The target is 2-iminobutanoate/2-iminopropanoate deaminase from Paraburkholderia.

Target sequence: MEIQRVDAGARLSQAVKAGGLVFTVGQVATRTPGADVVTQVKDILDQIDGLLEKTGSSKELLVSATVYLADLAHFNDLNSVWDKWVVPGSTPARTTVHAQLLSPDYAVEIAVVAAAL

Starting nanobody (VHH), numbered sequentially along the chain: QVQLVESGGGLVQAGGSLRLSCAASGFTFSDYQMYWYRQAPGKEREWVAAISPDGGKARYADSVKGRFTISRDNAKNTVYLQMNSLKPEDTAVYYCNVKVKESTGTRKAYWGQGTQVTVSA

All structures and binding effects here were predicted from computer models, and none was measured.

## Step 1: K57N

Computed binding went up with K57N. In the nanobody's CDR2, K57 had rested against the target's L117 while lying close to the target's K17, another positive charge. The shorter, neutral asparagine kept the L117 contact without that pairing. Relief from this particular lysine's awkward placement may explain the gain. The K57N design became the template, the base for further replacements.

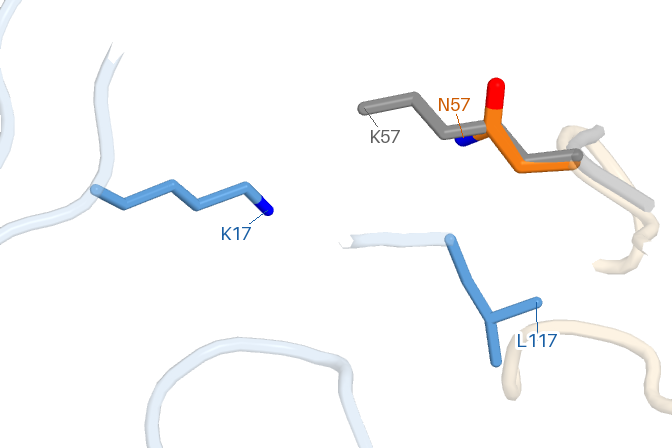
K57N near target residues K17 and L117, with the old side chain in gray, the new one in orange and the target's residues in blue. In every panel, a dashed line is a polar contact in that particular model; only those that persist from model to model count as bonds in the text.

## Step 2: R107T

R107T, in CDR3, ranked lower than the template and was dropped. The arginine had reached an acidic target helix, forming a salt bridge with D46, hydrogen bonding to its backbone and lying against D49. Threonine, short and uncharged, only grazed the target's E53. Elsewhere, binder K101 came near the like-charged target K54, and binder Y37 lost touch with target V87. The helix probably suits a long, positive side chain.

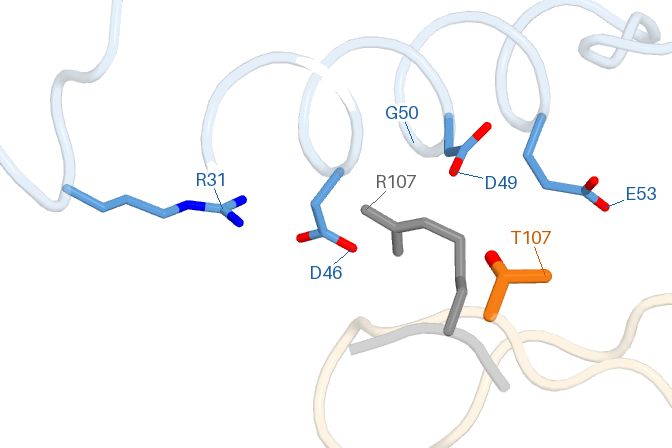
R107T with target residues R31, D46, D49, G50 and E53.

## Step 3: N57F

N57F brought a large predicted loss. Asparagine had sat against the target's L117, and a hydrophobic ring might seem a natural partner for a leucine. Yet the variant could not be placed reliably on the target, perhaps because a broad, rigid ring fits this spot poorly. N57 stayed.

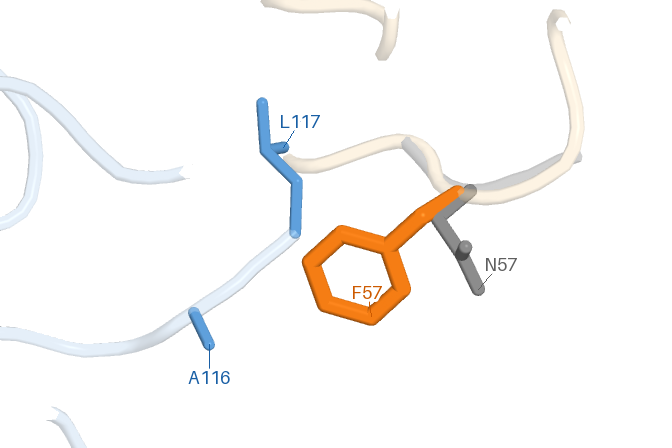
N57F laid onto the earlier design's pose, beside target A116 and L117.

## Step 4: N97Y

Computed binding went down with N97Y, so it was not kept. This CDR3 position made only glancing contact with the target's E60, both before and after. Other binder residues changed more: K99 traded its salt bridge with E60 for one with target D49, and R107 lost its bonds to target D46. The bulkier side chain may have disturbed the arrangement of the loop.

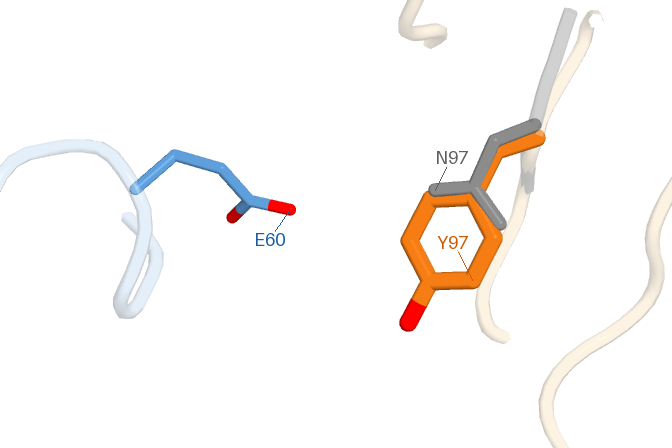
N97Y and the target's E60.

## Step 5: R59Y

R59Y was predicted to be very harmful. In CDR2, R59 lay along the target's L61 and L117 and hydrogen bonded to the backbone of its A116. Arginine suits such a site because its hydrocarbon stem can cover leucines while its tip donates hydrogen bonds. Tyrosine probably could not do both in the same space, and no dependable complex emerged. The template kept R59.

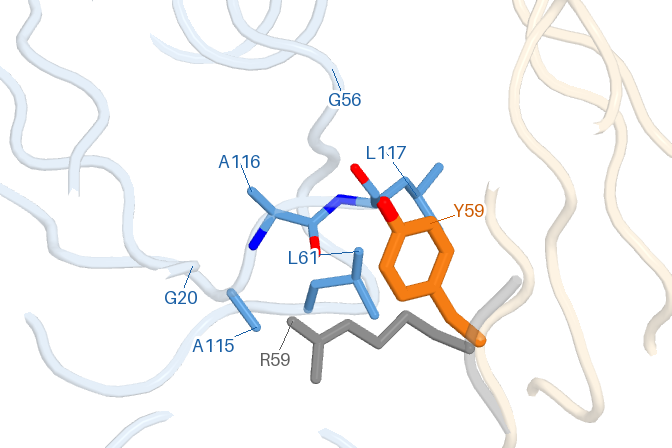
R59Y laid onto the earlier design's pose, among target G20, G56, L61, A115, A116 and L117.

## Step 6: Q33K

Q33K ranked far below the template and was discarded. The CDR1 glutamine had fitted against the target's G56 and L117, with a hydrogen bond to the backbone of target S57. With lysine, the binding position became uncertain. A neutral amide may suit this close approach to the backbone better than a charged group, which is costly to shield from water.

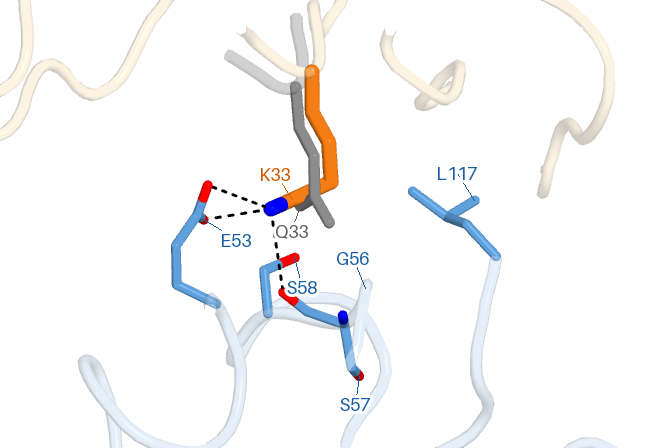
Q33K with target residues E53, G56, S57, S58 and L117.

## Step 7: A50T

A50T was predicted to be harmless, leaving computed binding about level. Like the alanine before it, threonine at this CDR2 position touched the target's L117, plausibly through its methyl group. Binder R107 lost its hydrogen bond to the backbone of target D46, at no evident cost. With nothing gained, the template retained A50.

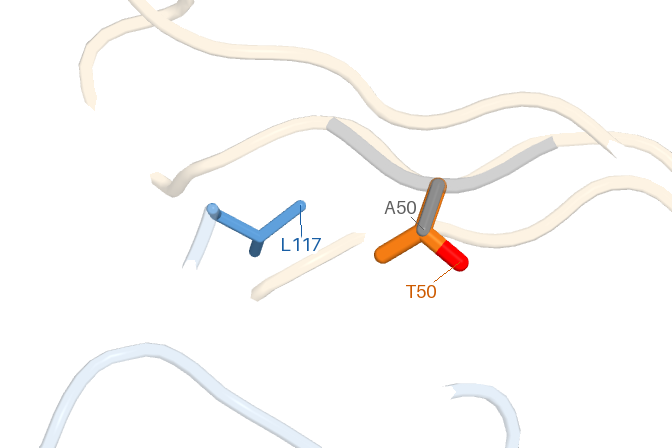
A50T beside the target's L117.

## Step 8: S52Y

Computed binding fell sharply with S52Y. The small CDR2 serine had only brushed the target's L117, and the tyrosine variant found no convincing placement. A light contact does not always mean spare room, and the ring may have crowded the target or its own loop. S52 remained.

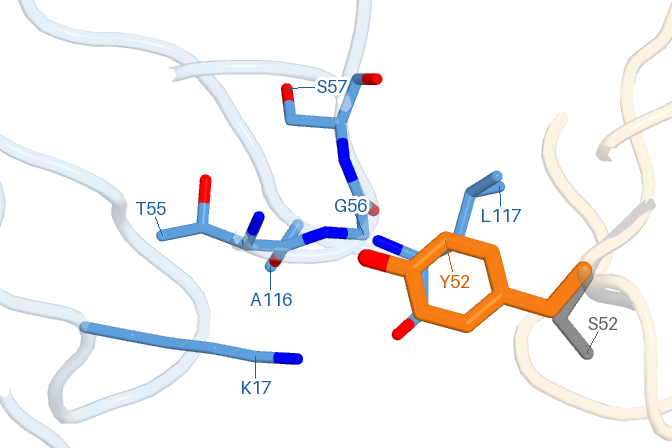
S52Y laid onto the earlier design's pose, with target K17, T55, G56, S57, A116 and L117.

## Step 9: A50G

A50G produced a large predicted loss and was set aside. It removed the methyl group that had met the target's L117, and the model no longer settled on a trustworthy complex. Glycine also loosens the backbone, so the loss could reflect weaker support for the nanobody's binding face as well as the missing contact.

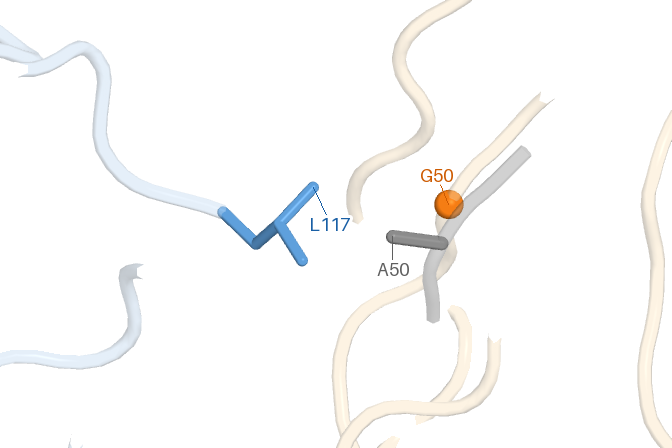
A50G and the target's L117.

## Step 10: R59W

R59W ranked much lower than the template, which stayed unchanged. Tryptophan offers plenty of hydrophobic surface for the target's L61 and L117, but it cannot bend as arginine did to reach the backbone of target A116. As with tyrosine, the binding position was unresolved. Shape and hydrogen bonding seem to count for more here than hydrophobic area.

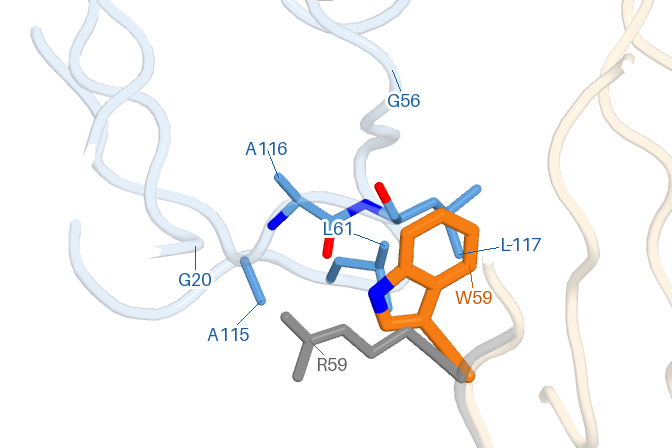
R59W laid onto the earlier design's pose, among target G20, G56, L61, A115, A116 and L117.

## Step 11: A50S

A50S was predicted to be harmful and was not adopted. The nanobody took up a different pose, in which position 50 had left the target's L117 and just skimmed its E53. Alanine and threonine both carry a methyl group, whereas serine and glycine do not, which suggests that a little nonpolar bulk helps maintain the original arrangement.

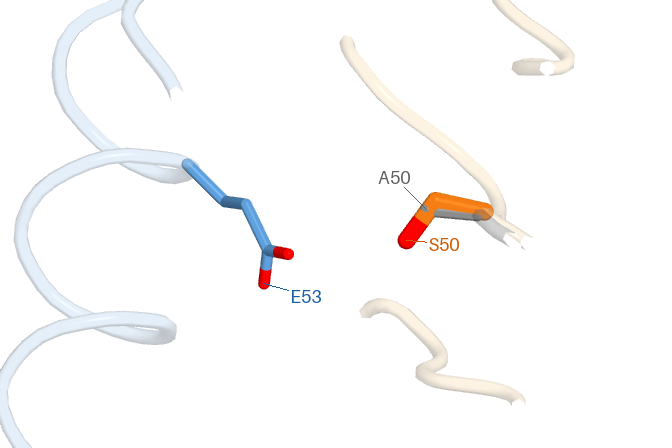
A50S near target E53, with the old binder laid onto the new pose.

## Step 12: N97F

With N97F, computed binding dropped steeply. Asparagine had made scant contact with the target's E60, and the phenylalanine variant could not be docked with any certainty. Both aromatic replacements here had now ranked lower, pointing to ring bulk as a likely problem. The contacts do not explain why phenylalanine fared worse than tyrosine. N97 was retained.

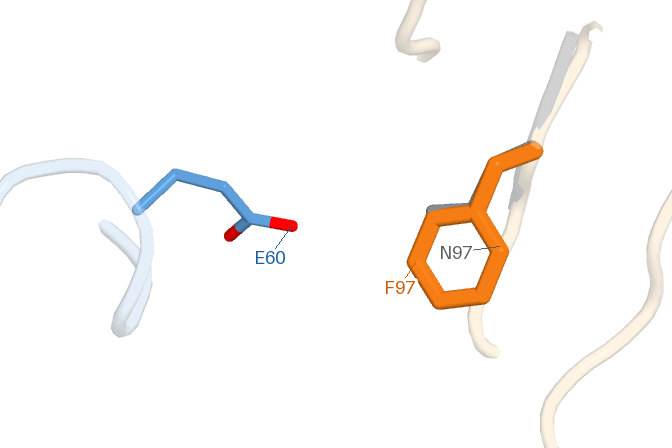
N97F laid onto the earlier design's pose, near target E60.

## Step 13: Y32F

Y32F made no appreciable difference to the ranking. The CDR1 tyrosine had been at the very edge of contact with the target's E53, and phenylalanine had no consistent partner on the target. The hydroxyl group therefore appeared to contribute little. The template carried on with Y32.

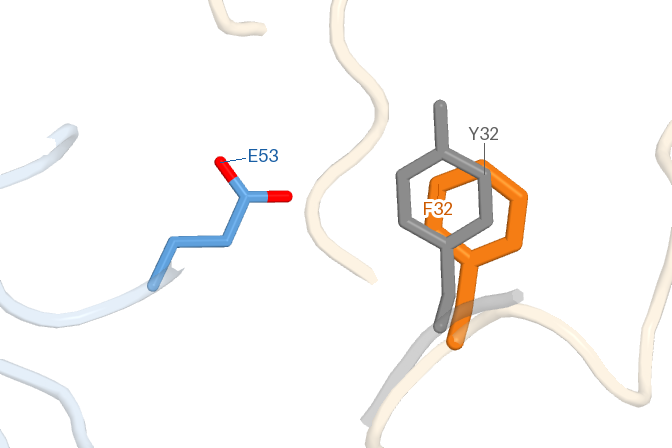
Y32F and the target's E53.

## Step 14: Y35G

A large predicted loss followed Y35G. In CDR1, the Y35 ring had lain against the target's S58 and E60, and the residue also hydrogen bonded to S58. Glycine supplies neither ring nor hydroxyl, and the variant had no well-defined position on the target. It probably left a hollow in the interface. Y35 stayed in place.

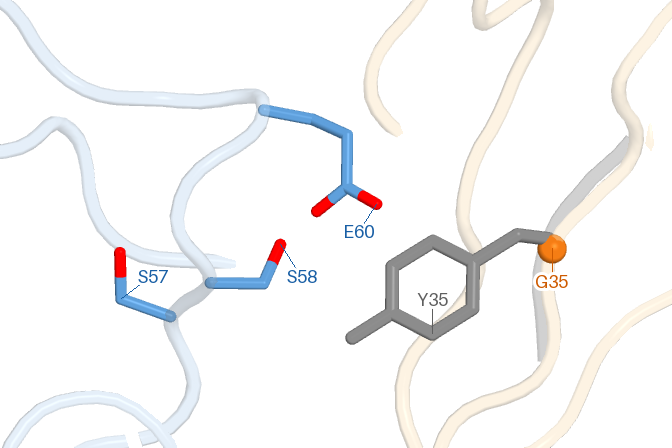
Y35G with target residues S57, S58 and E60.

## Step 15: R107G

R107G ranked lower and was passed over. Arginine's salt bridge and hydrogen bond to the target's D46 disappeared, along with its contact with D49, leaving glycine faintly touching target E53. Binder T106 came to rest against D46, but apparently could not compensate. The result echoed R107T, again suggesting that this acidic helix rewards reach and positive charge.

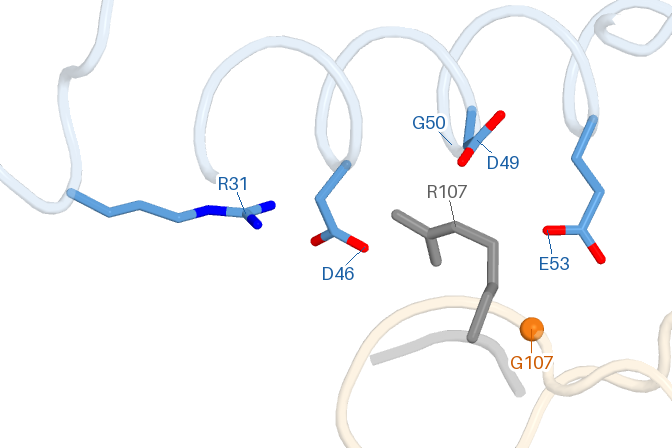
R107G with target residues R31, D46, D49, G50 and E53.

## Step 16: K99R

Computed binding rose sharply with K99R, and this design became the template. Both lysine and arginine at this CDR3 position formed a salt bridge with the target's E60. Arginine's flat, charged tip can engage a carboxylate more extensively, which may have steadied the pairing.

Other contacts shifted too. Binder T106 settled against target D46, and R107 now hydrogen bonded to D46 through its own backbone, in place of its earlier bond to that residue's backbone. Binder A50 lost contact with target L117, so that contact was evidently not indispensable. A better-seated CDR3 could have contributed, though the contacts alone do not account for the size of the gain.

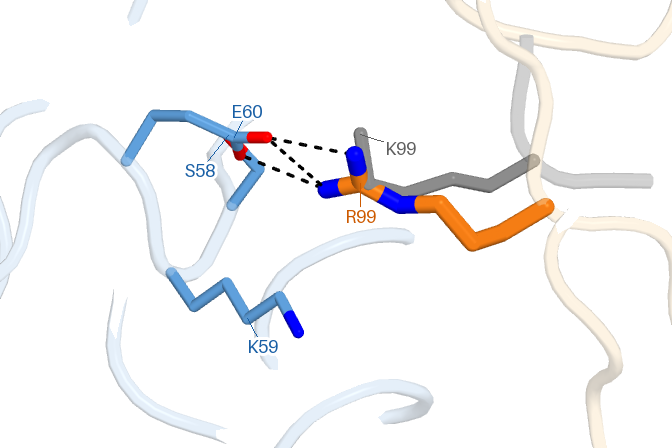
K99R with target residues S58, K59 and E60.

## Step 17: N57R

N57R ranked about even with the new template, so N57 was kept. Arginine preserved the contact with the target's L117 and added a hydrogen bond to its backbone, without a predicted benefit. A positive charge was thus tolerated here, at least alongside R99. The gain in step 1 probably had more to do with how lysine sat than with charge alone.

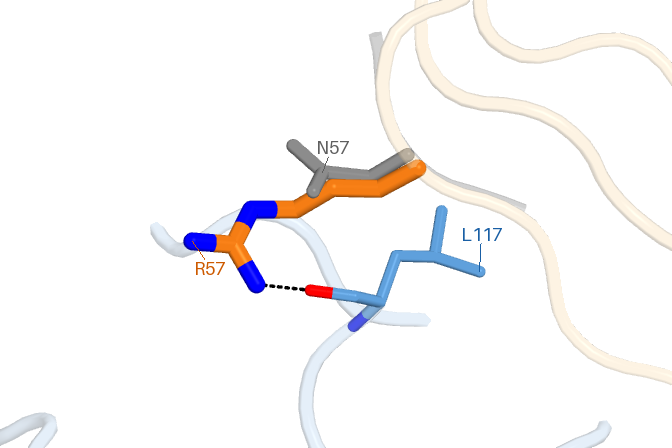
N57R beside the target's L117.

## Step 18: S52D

S52D was predicted to be strongly harmful and was rejected. Serine had lightly touched the target's L117, whereas aspartate had no lasting target contact and the nanobody bound in a different modelled pose. A charge may be hard to accommodate next to the leucine. Together with S52Y, this suggested a preference for a small, neutral residue.

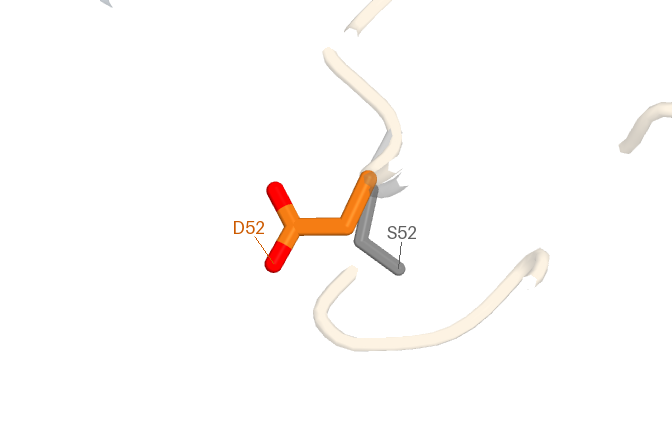
S52D with the old binder laid onto the new pose and no target residue close enough to be drawn.

## Step 19: R59E

Computed binding went far down with R59E, and the template stood. Glutamate still lay against the target's L61 and L117, but the hydrogen bond to the A116 backbone was gone. A carboxylate cannot donate a hydrogen bond to a backbone carbonyl as arginine can. Binder Y35 regained a hydrogen bond to target S58, which did not offset the loss. Covering the leucines was apparently not enough.

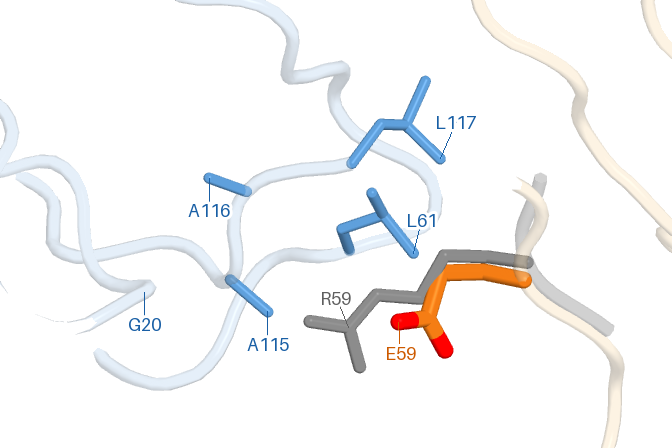
R59E among target residues G20, L61, A115, A116 and L117.

## What the predictions favor

The best design carried K57N + K99R. It ranked far higher than the starting nanobody, and its interface was predicted with confidence.

Final sequence: QVQLVESGGGLVQAGGSLRLSCAASGFTFSDYQMYWYRQAPGKEREWVAAISPDGGNARYADSVKGRFTISRDNAKNTVYLQMNSLKPEDTAVYYCNVRVKESTGTRKAYWGQGTQVTVSA

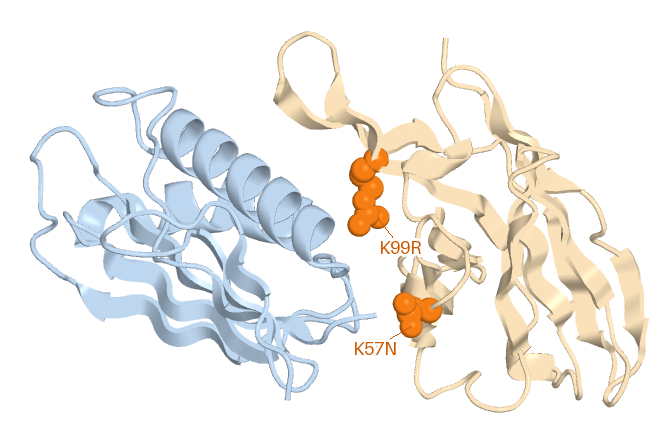
The whole final complex, with the target in pale blue, the binder in pale orange and the side chains that differ from the start as orange spheres.

Around the target's E60, the predictions favor arginine over lysine at binder position 99, with aromatic residues alongside. Binder Y35 covered target S58 and E60, and removing its side chain was very costly. In the framework, Y37 hydrogen bonded to target E60 and touched V87, W47 met E60 and L61, and E44 met P88, although none of these was varied.

Around the target's L117, they favor side chains that combine a close fit with hydrogen bonds to exposed backbone. Binder R59 covered L61 and L117 while bonding to A116, and Q33 touched L117 while bonding to S57. Asparagine or arginine suited binder position 57, alanine or threonine suited 50, and serine was best at 52.

On the acidic target helix, they favor a long, positive residue at binder position 107. In the final model, R107 lay against D49 and formed a salt bridge with E53, while its backbone and the neighboring T106 engaged D46.

The replacements to avoid, by these predictions, are aromatic rings at binder positions 52, 57, 59 and 97, acids at 52 and 59, lysine at 33, glycine at 35, 50 and 107, serine at 50 and threonine at 107.